A lone tyrosine, the only aromatic residue in the site, sat on a strand near a charged helix in the target, a bacterial single-stranded DNA-binding protein. The binder was a nanobody, numbered here sequentially rather than by an antibody scheme. All structures and outcomes were computed, and none was measured in a laboratory.

Target sequence: MFSQTFSIKERKKKVSEITIAGNLGQQPELRYAQSGKANVRLSVAVTTGRDDTKQTHWFEVKCWDTLAERMSELSKGTRVIVKGRMKEDSWETKDGQKRTKLCLYADEAGPSYRWEERGSVKQDNQAVQAVQRGFDSDQEPF

Starting nanobody: QVQLQESGGGLVQAGGSLRLSCAASGNTSDIFVMGWYRQAPGKEREFVAAINRKGQTSYADSVKGRFTISRDNAKNTVYLQMNSLKPEDTAVYYCASTSQGYWGQGTQVTVSS

Backbone model:
């Protein structure tokens, strides 16, 4: 005999909070709502696995306000770190069909320098080149 | 400290054009996005247009196709070209760098019917 039907009234656990690191797949596109609230949508490629078969997983990230303005200055390919909450967005297409998509709503985000070569950001001036050569660090920091 | 100074406002008849300018002075290295906002009497201030340092732009729906924001990095100046003006565009127009909380004093644009 089944025990009572549990009405699962426990709040969902906070399983939607995640941190990802990956590379921007597209140039960020800064937008403003009618109210003046800034937003940007980022497409972040997260690669997992090693050696044999790496897999790339794509996350759609949304940033708001000041964070959106700062993140919008990054270029396609830039490595970023994002911490936030996963939420399902819903909308209707022009022909009336409902669509949903999981999005990472960023609480914190920024560029990641984990694998950036010291001074190797694509800078187009010679002064930067001279400085880069002067302190080349091929070794891991640790 | 950053100062934002608007210019180019005035009276224009419907269908006409105006070009607003916003010159930024002071320590502008932390200004990432410059934008235009407007406030009509009795209404909340609303977003009009914005441009970032890479030249990417955003516009309010009510002005798309009529207004063009542009940036002259050498002059630290942002422009708003306003074409096909309507009486509904009458407002005080503010230049802003909202991330840093900088606002200009505003310039009046009045569009007569």
């Amino acid at each position: 005999m089944f025990s009572q039907t549990f009405s699962i009234k426990e709040r969902k656990k906070k399983v939607s909070e995640i941190t990802i690191a990956g590379n921007l797949g597209q140039q960020p596109e800064l937008r403003y709502a009618q109210s003046g609230k800034a937003n940007v949508r980022l497409s972040v490629a997260v690669t997992t696995g090693r050696d044999d078969t790496k897999q790339t997983h794509w996350f759609e990230v949304k940033c708001w306000d000041t964070l959106a303005e700062r993140m919008s200055e990054l270029s396609k390919g830039t490595r970023v770190i994002v911490k936030g909450r996963m939420k399902e967005d819903s909308w209707e297409t022009k022909d009336g069909q409902k669509r949903t998509k999981l999005c990472l709503y960023a609480d914190e985000a920024g560029p990641s320098y984990r694998w950036e070569e010291r001074g190797s950001v694509k800078q187009d001036n010679q002064a930067v080149q001279a400085v880069q050569r002067g302190f080349d660090s091929d070794q891991e920091p640790f | 400290q950053v100062q934002l100074q608007e210019s180019g406002g005035g009276l224009v008849q419907a269908g006409g054009s105006l070009r607003l300018s916003c010159a930024a002075s002071g320590n502008t290295s932390d200004i990432f996005v410059m934008g235009w906002y407007r406030q009509a009497p009795g209404k909340e201030r609303e977003f009009v247009a914005a441009i970032n340092r890479k030249g990417q732009t955003s516009y309010a729906d009510s002005v798309k196709g009529r207004f063009t924001i542009s940036r002259d990095n050498a002059k630290n100046t942002v422009y708003l070209q306003m074409n096909s003006l309507k009486p509904e565009d009458t407002a005080v127009y503010y230049c802003a760098s909202t991330s840093q909380g900088y606002w200009g004093q505003g310039t009046q644009v009045t569009v007569s019917s």

## Trial 1: Aliphatic side chains

The first trial combined F32L, V33I and T57L. The binder's Phe32 had rested against the target's Arg70 and Glu73, and Val33 against Tyr32 and Glu69, while Thr57 grazed Leu30. The set seemed to hurt predicted binding. Leu32 kept only Arg70, Ile33 added Leu30, and Leu57 had no stable partner. No single replacement could be blamed.

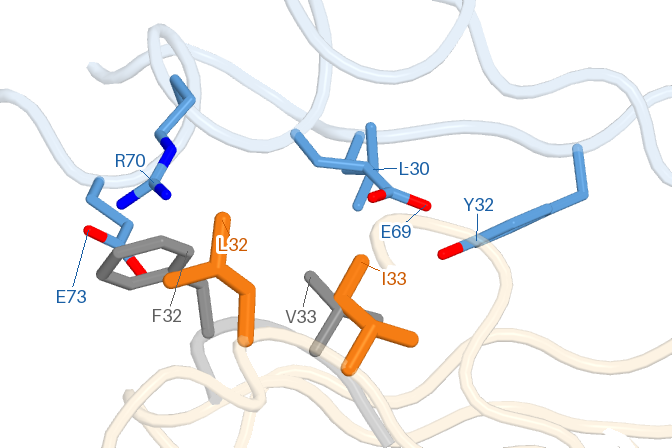
V33I and F32L (old side chains gray, new orange) beside target Leu30, Tyr32, Glu69, Arg70 and Glu73 (blue). In every panel, a dashed line is a polar contact in that particular model; the discussion ignores those that don't recur across predictions.

## Trial 2: Polar residues of CDR2

R53H and Q56I replaced an arginine salt-bridged to target Glu73 and a glutamine hydrogen-bonded to the backbone of target Pro28. Compared with the start, they produced looser modelled binding. The binder could not be placed reliably, perhaps because both polar links were disrupted.

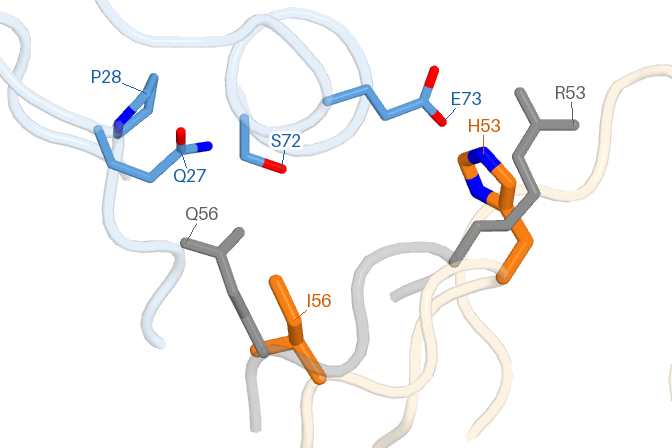
Q56I and R53H near target Gln27, Pro28, Ser72 and Glu73.

## Trial 3: All three loops

F32V, K54W and T98D came next. Phe32 had touched target Arg70 and Glu73, Lys54 had met Glu73 and hydrogen-bonded to Ser75, and Thr98 had brushed Glu69. Per the model, the trio probably impaired recognition. No dependable pose emerged, though an aspartate near Glu69 might have been repelled.

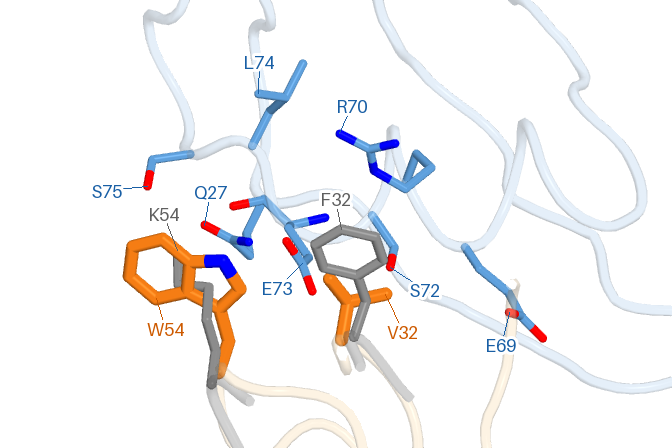
K54W and F32V, laid onto the earlier pose, near target Arg70, Glu73 and Ser75.

## Trial 4: Histidine and alanine

F32H changed the ring facing target Arg70 and Glu73, and S58A removed a hydroxyl bonded to the backbone of target Tyr32. With both made, the binder was expected to bind better, and it became the best design so far. His32 hydrogen-bonded to both helix residues while still packing against them, Ala58 lay against Tyr32, and binder Asn52 gained a bond to target Ser72. A polar ring plausibly suited the charged helix, but its contribution was not isolated.

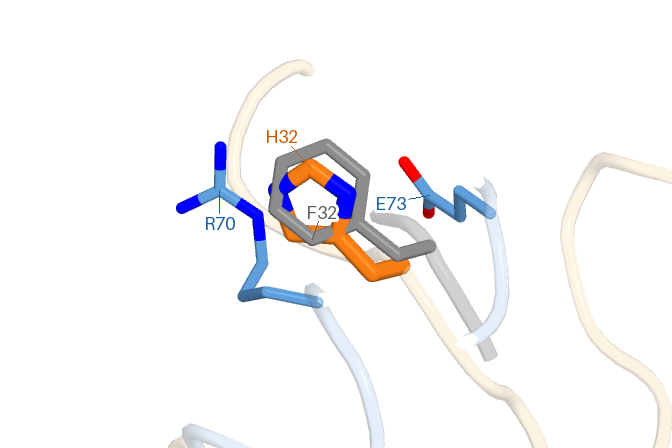
F32H beside target Arg70 and Glu73.

## Trial 5: Asparagine in CDR3

T98N altered a threonine that only skimmed target Gly36 and Glu69. Swapping it in gave a stronger predicted binder, which was carried forward. Asn98 itself made little contact, but the pose shifted: the backbone of binder Ser99 bonded to Glu69, and binder Gln100 to the backbone of Gly36. The benefit therefore appeared indirect.

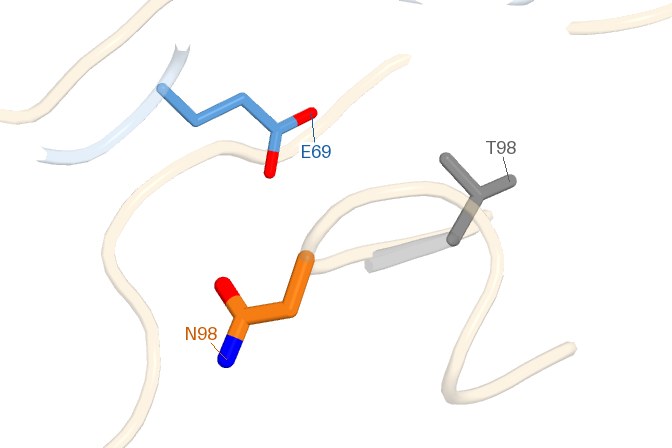
T98N near target Glu69, with the old binder laid onto the new pose.

## Trial 6: Serine at position 58

A58S restored the serine where alanine had touched target Tyr32. It seemed not to matter for predicted binding, and Ala58 stayed. Ser58 still met Tyr32 and bonded to the backbone of target Leu30, a gain possibly offset by the loss of binder Asn52's bond to Ser72.

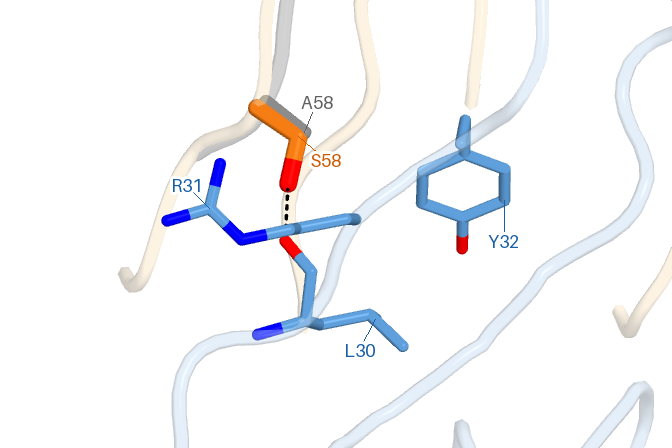
A58S beside target Leu30, Arg31 and Tyr32.

## Trial 7: Positions 32, 33 and 58

H32F, V33A and A58N replaced the histidine bonded to target Arg70 and Glu73, the valine on Glu69 and the alanine on Tyr32. Against the best design so far, they produced looser computed binding. Phe32 lay across Thr66, Glu69 and Arg70, and the other two kept their partners. The histidine's hydrogen bonds vanished, as did those of binder Asn52 and Gln56, which may explain the decline.

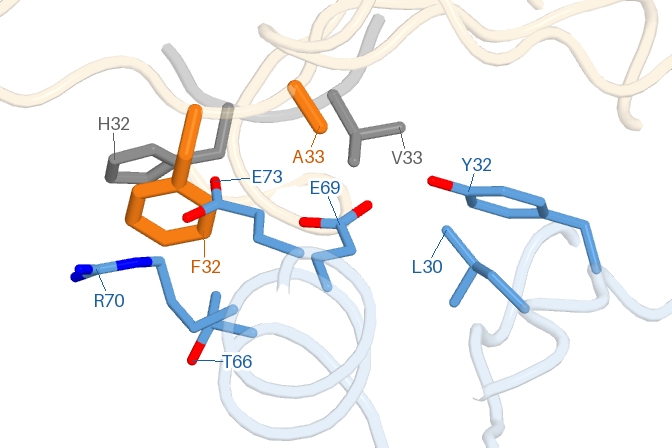
H32F and V33A near target Tyr32, Thr66, Glu69, Arg70 and Glu73.

## Trial 8: Larger side chains

T28F and S29K changed residues without lasting target contacts, while A50Y enlarged one lying against target Tyr32. Per the model, the combination probably impaired recognition severely. The binder found no trustworthy pose. Crowding between the two tyrosines was a plausible cause, though untested alone.

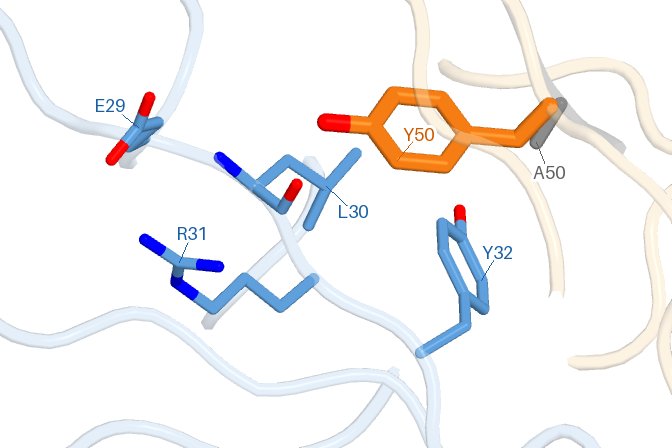
A50Y, laid onto the earlier pose, near target Leu30, Arg31 and Tyr32.

## Trial 9: Alanine at position 33

V33A alone shortened the side chain touching target Glu69. With this replacement, the binder was expected to bind worse. Ala33 still reached Glu69, and binder Arg53 gained packing against target Glu73, so the contacts did not explain the loss.

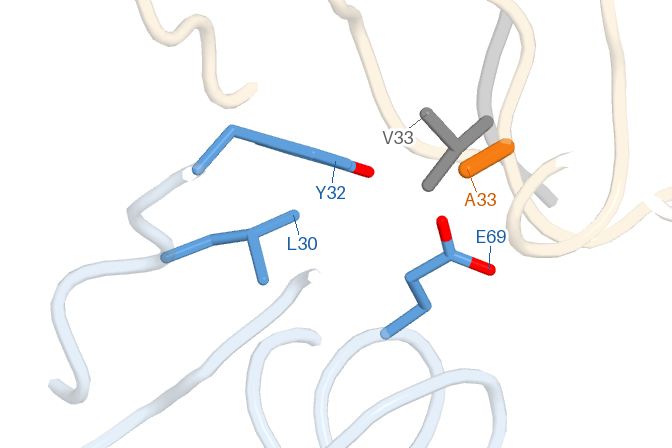
V33A beside target Leu30, Tyr32 and Glu69.

## Trial 10: A pair of alanines

V33A was joined by S99A. Val33 had touched target Glu69, while Ser99 had leaned on Asp65 and bonded to Glu69 through its own backbone. Swapping in both left a far weaker predicted binder. Both Glu69 contacts survived, but the one with Asp65 disappeared. Since V33A alone had cost less, removing the hydroxyl apparently added harm in this setting.

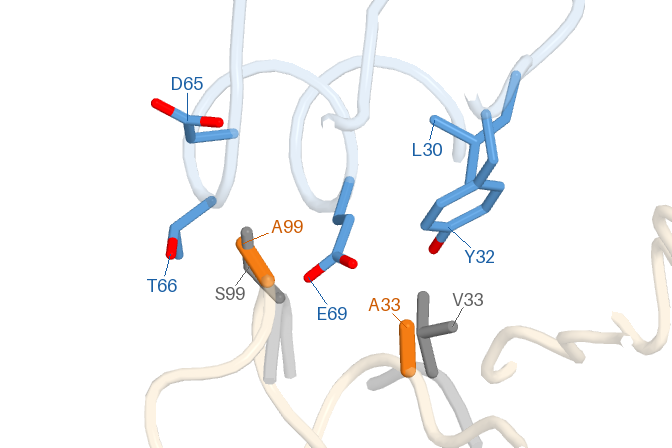
S99A and V33A near target Tyr32, Asp65, Thr66 and Glu69.

## Trial 11: Leucine with the alanines

H32L accompanied V33A and S99A, replacing the histidine bonded to target Arg70 and Glu73 along with the residues on Glu69 and Asp65. The set seemed to help predicted binding, and all three were kept. Leu32 spread over Thr66, Glu69 and Arg70, both alanines bonded to Glu69 through their backbones, and Ala99 met Asp65 and Thr66. Binder Tyr37 also bonded to the backbone of target Gly36.

Only H32L separated this variant from the previous one, so leucine made the difference in this background. It may have let the small residues settle closer to the helix. Its presence in the weaker variant of trial 1 suggested that its value depended on its neighbours.

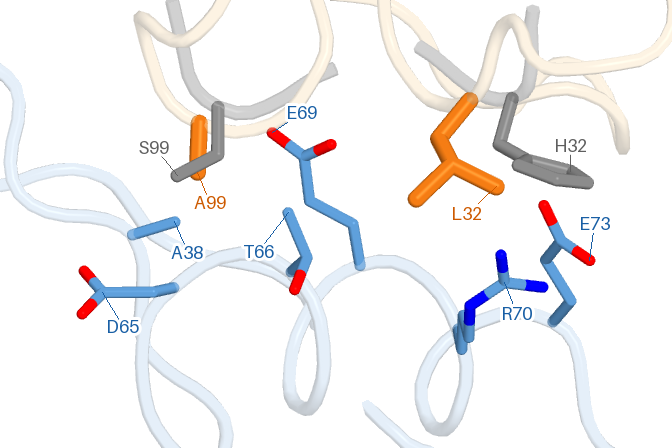
S99A and H32L near target Asp65, Thr66, Glu69, Arg70 and Glu73.

## Trial 12: Valine at position 99

A99V enlarged the alanine that touched target Asp65 and Thr66 and bonded to Glu69. Relative to the best design so far, it produced looser modelled binding. Val99 touched all three, but the backbone bonds from binder positions 33 and 99 to Glu69 were lost, as was Tyr37's bond to target Gly36. The branched side chain probably held the loops away.

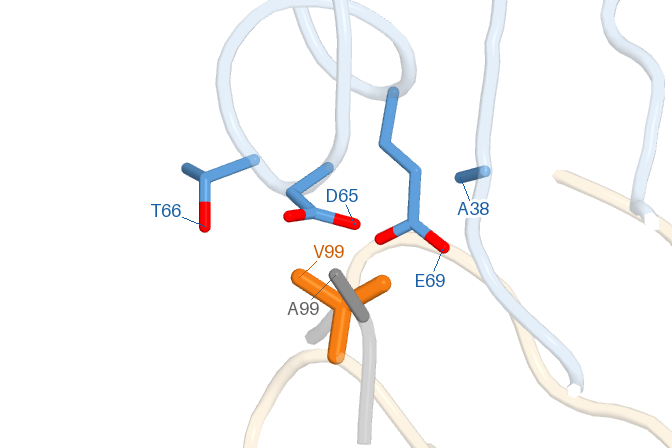
A99V beside target Ala38, Asp65, Thr66 and Glu69.

## Trial 13: Tryptophan at position 56

Q56W replaced the glutamine bonded to the backbone of target Pro28. Per the model, it probably impaired recognition greatly. No reliable pose remained, suggesting that a bulky indole could not stand in for the slender amide.

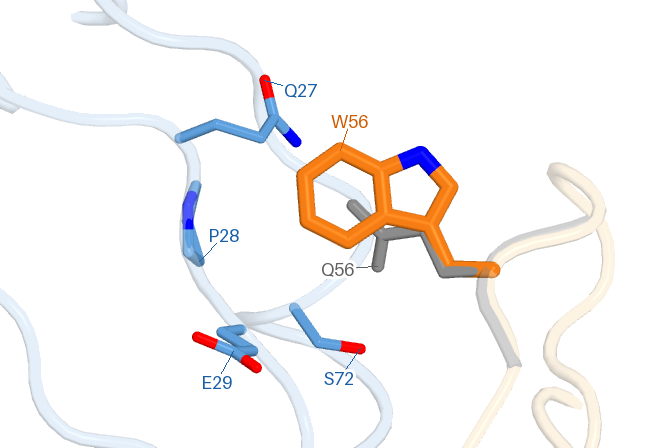
Q56W, laid onto the earlier pose, near target Gln27, Pro28, Glu29 and Ser72.

## Trial 14: Charge and size

R53H, A58Y and N98K were made together. Arg53 had formed a salt bridge with target Glu73 despite lying near Arg70, Ala58 had touched Tyr32, and Asn98 had grazed Thr66 and Glu69. So altered, the binder was expected to bind far worse. His53 hydrogen-bonded to Glu73, Tyr58 covered Leu30 and Tyr32, and Lys98 reached Gly36. These gains apparently could not repay the loss of the salt bridge and of binder Ala33's hold on Glu69.

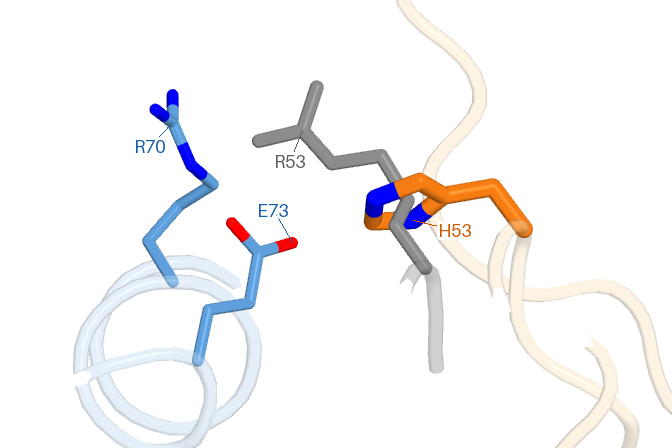
R53H beside target Arg70 and Glu73.

## Trial 15: Around the helix

L32F, A33D and A99L changed three residues contacting target Glu69, which between them also touched Asp65, Thr66 and Arg70. Swapping them in gave a far weaker predicted binder, with no credible pose. Repulsion between Asp33 and Glu69, or crowding by the larger side chains, could have been responsible.

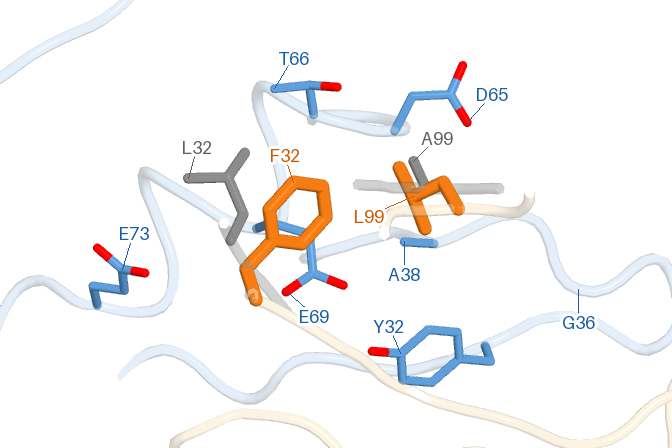
A99L and L32F near target Asp65, Thr66, Glu69 and Glu73.

## The resulting design

The best design overall came from trial 11. It carried F32L, V33A, S58A, T98N and S99A relative to the start, and its predicted binding was far better.

Final nanobody: QVQLQESGGGLVQAGGSLRLSCAASGNTSDILAMGWYRQAPGKEREFVAAINRKGQTAYADSVKGRFTISRDNAKNTVYLQMNSLKPEDTAVYYCASNAQGYWGQGTQVTVSS

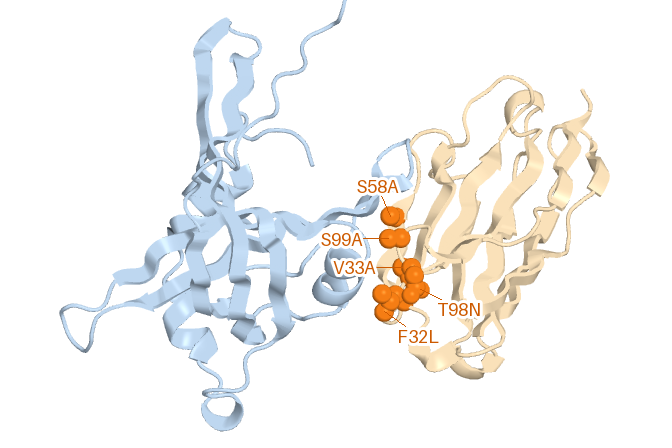
The final complex, with the target pale blue, the binder pale orange and side chains differing from the start as orange spheres.

The predictions favored a binder that offered backbone hydrogen bonds to target Glu69 from alanines at positions 33 and 99, with leucine at 32 lying across the helix. These worked as a set, since the alanines were unfavorable alongside histidine. Asparagine at 98 appeared to support the pose, and binder Tyr37 and Gln100 held the backbone of target Gly36. The target's Tyr32 was met by Phe47 and small residues at 50 and 58, with alanine or serine serving equally at 58. The favored designs also kept Arg53 paired with target Glu73 and Gln56 bonded to target Pro28.

The predictions argued most directly against valine at 99 and tryptophan at 56. Less certainly, because these came with other replacements, they disfavored bulky rings facing target Tyr32, acidic residues near Glu69 and loss of the salt bridge to Glu73.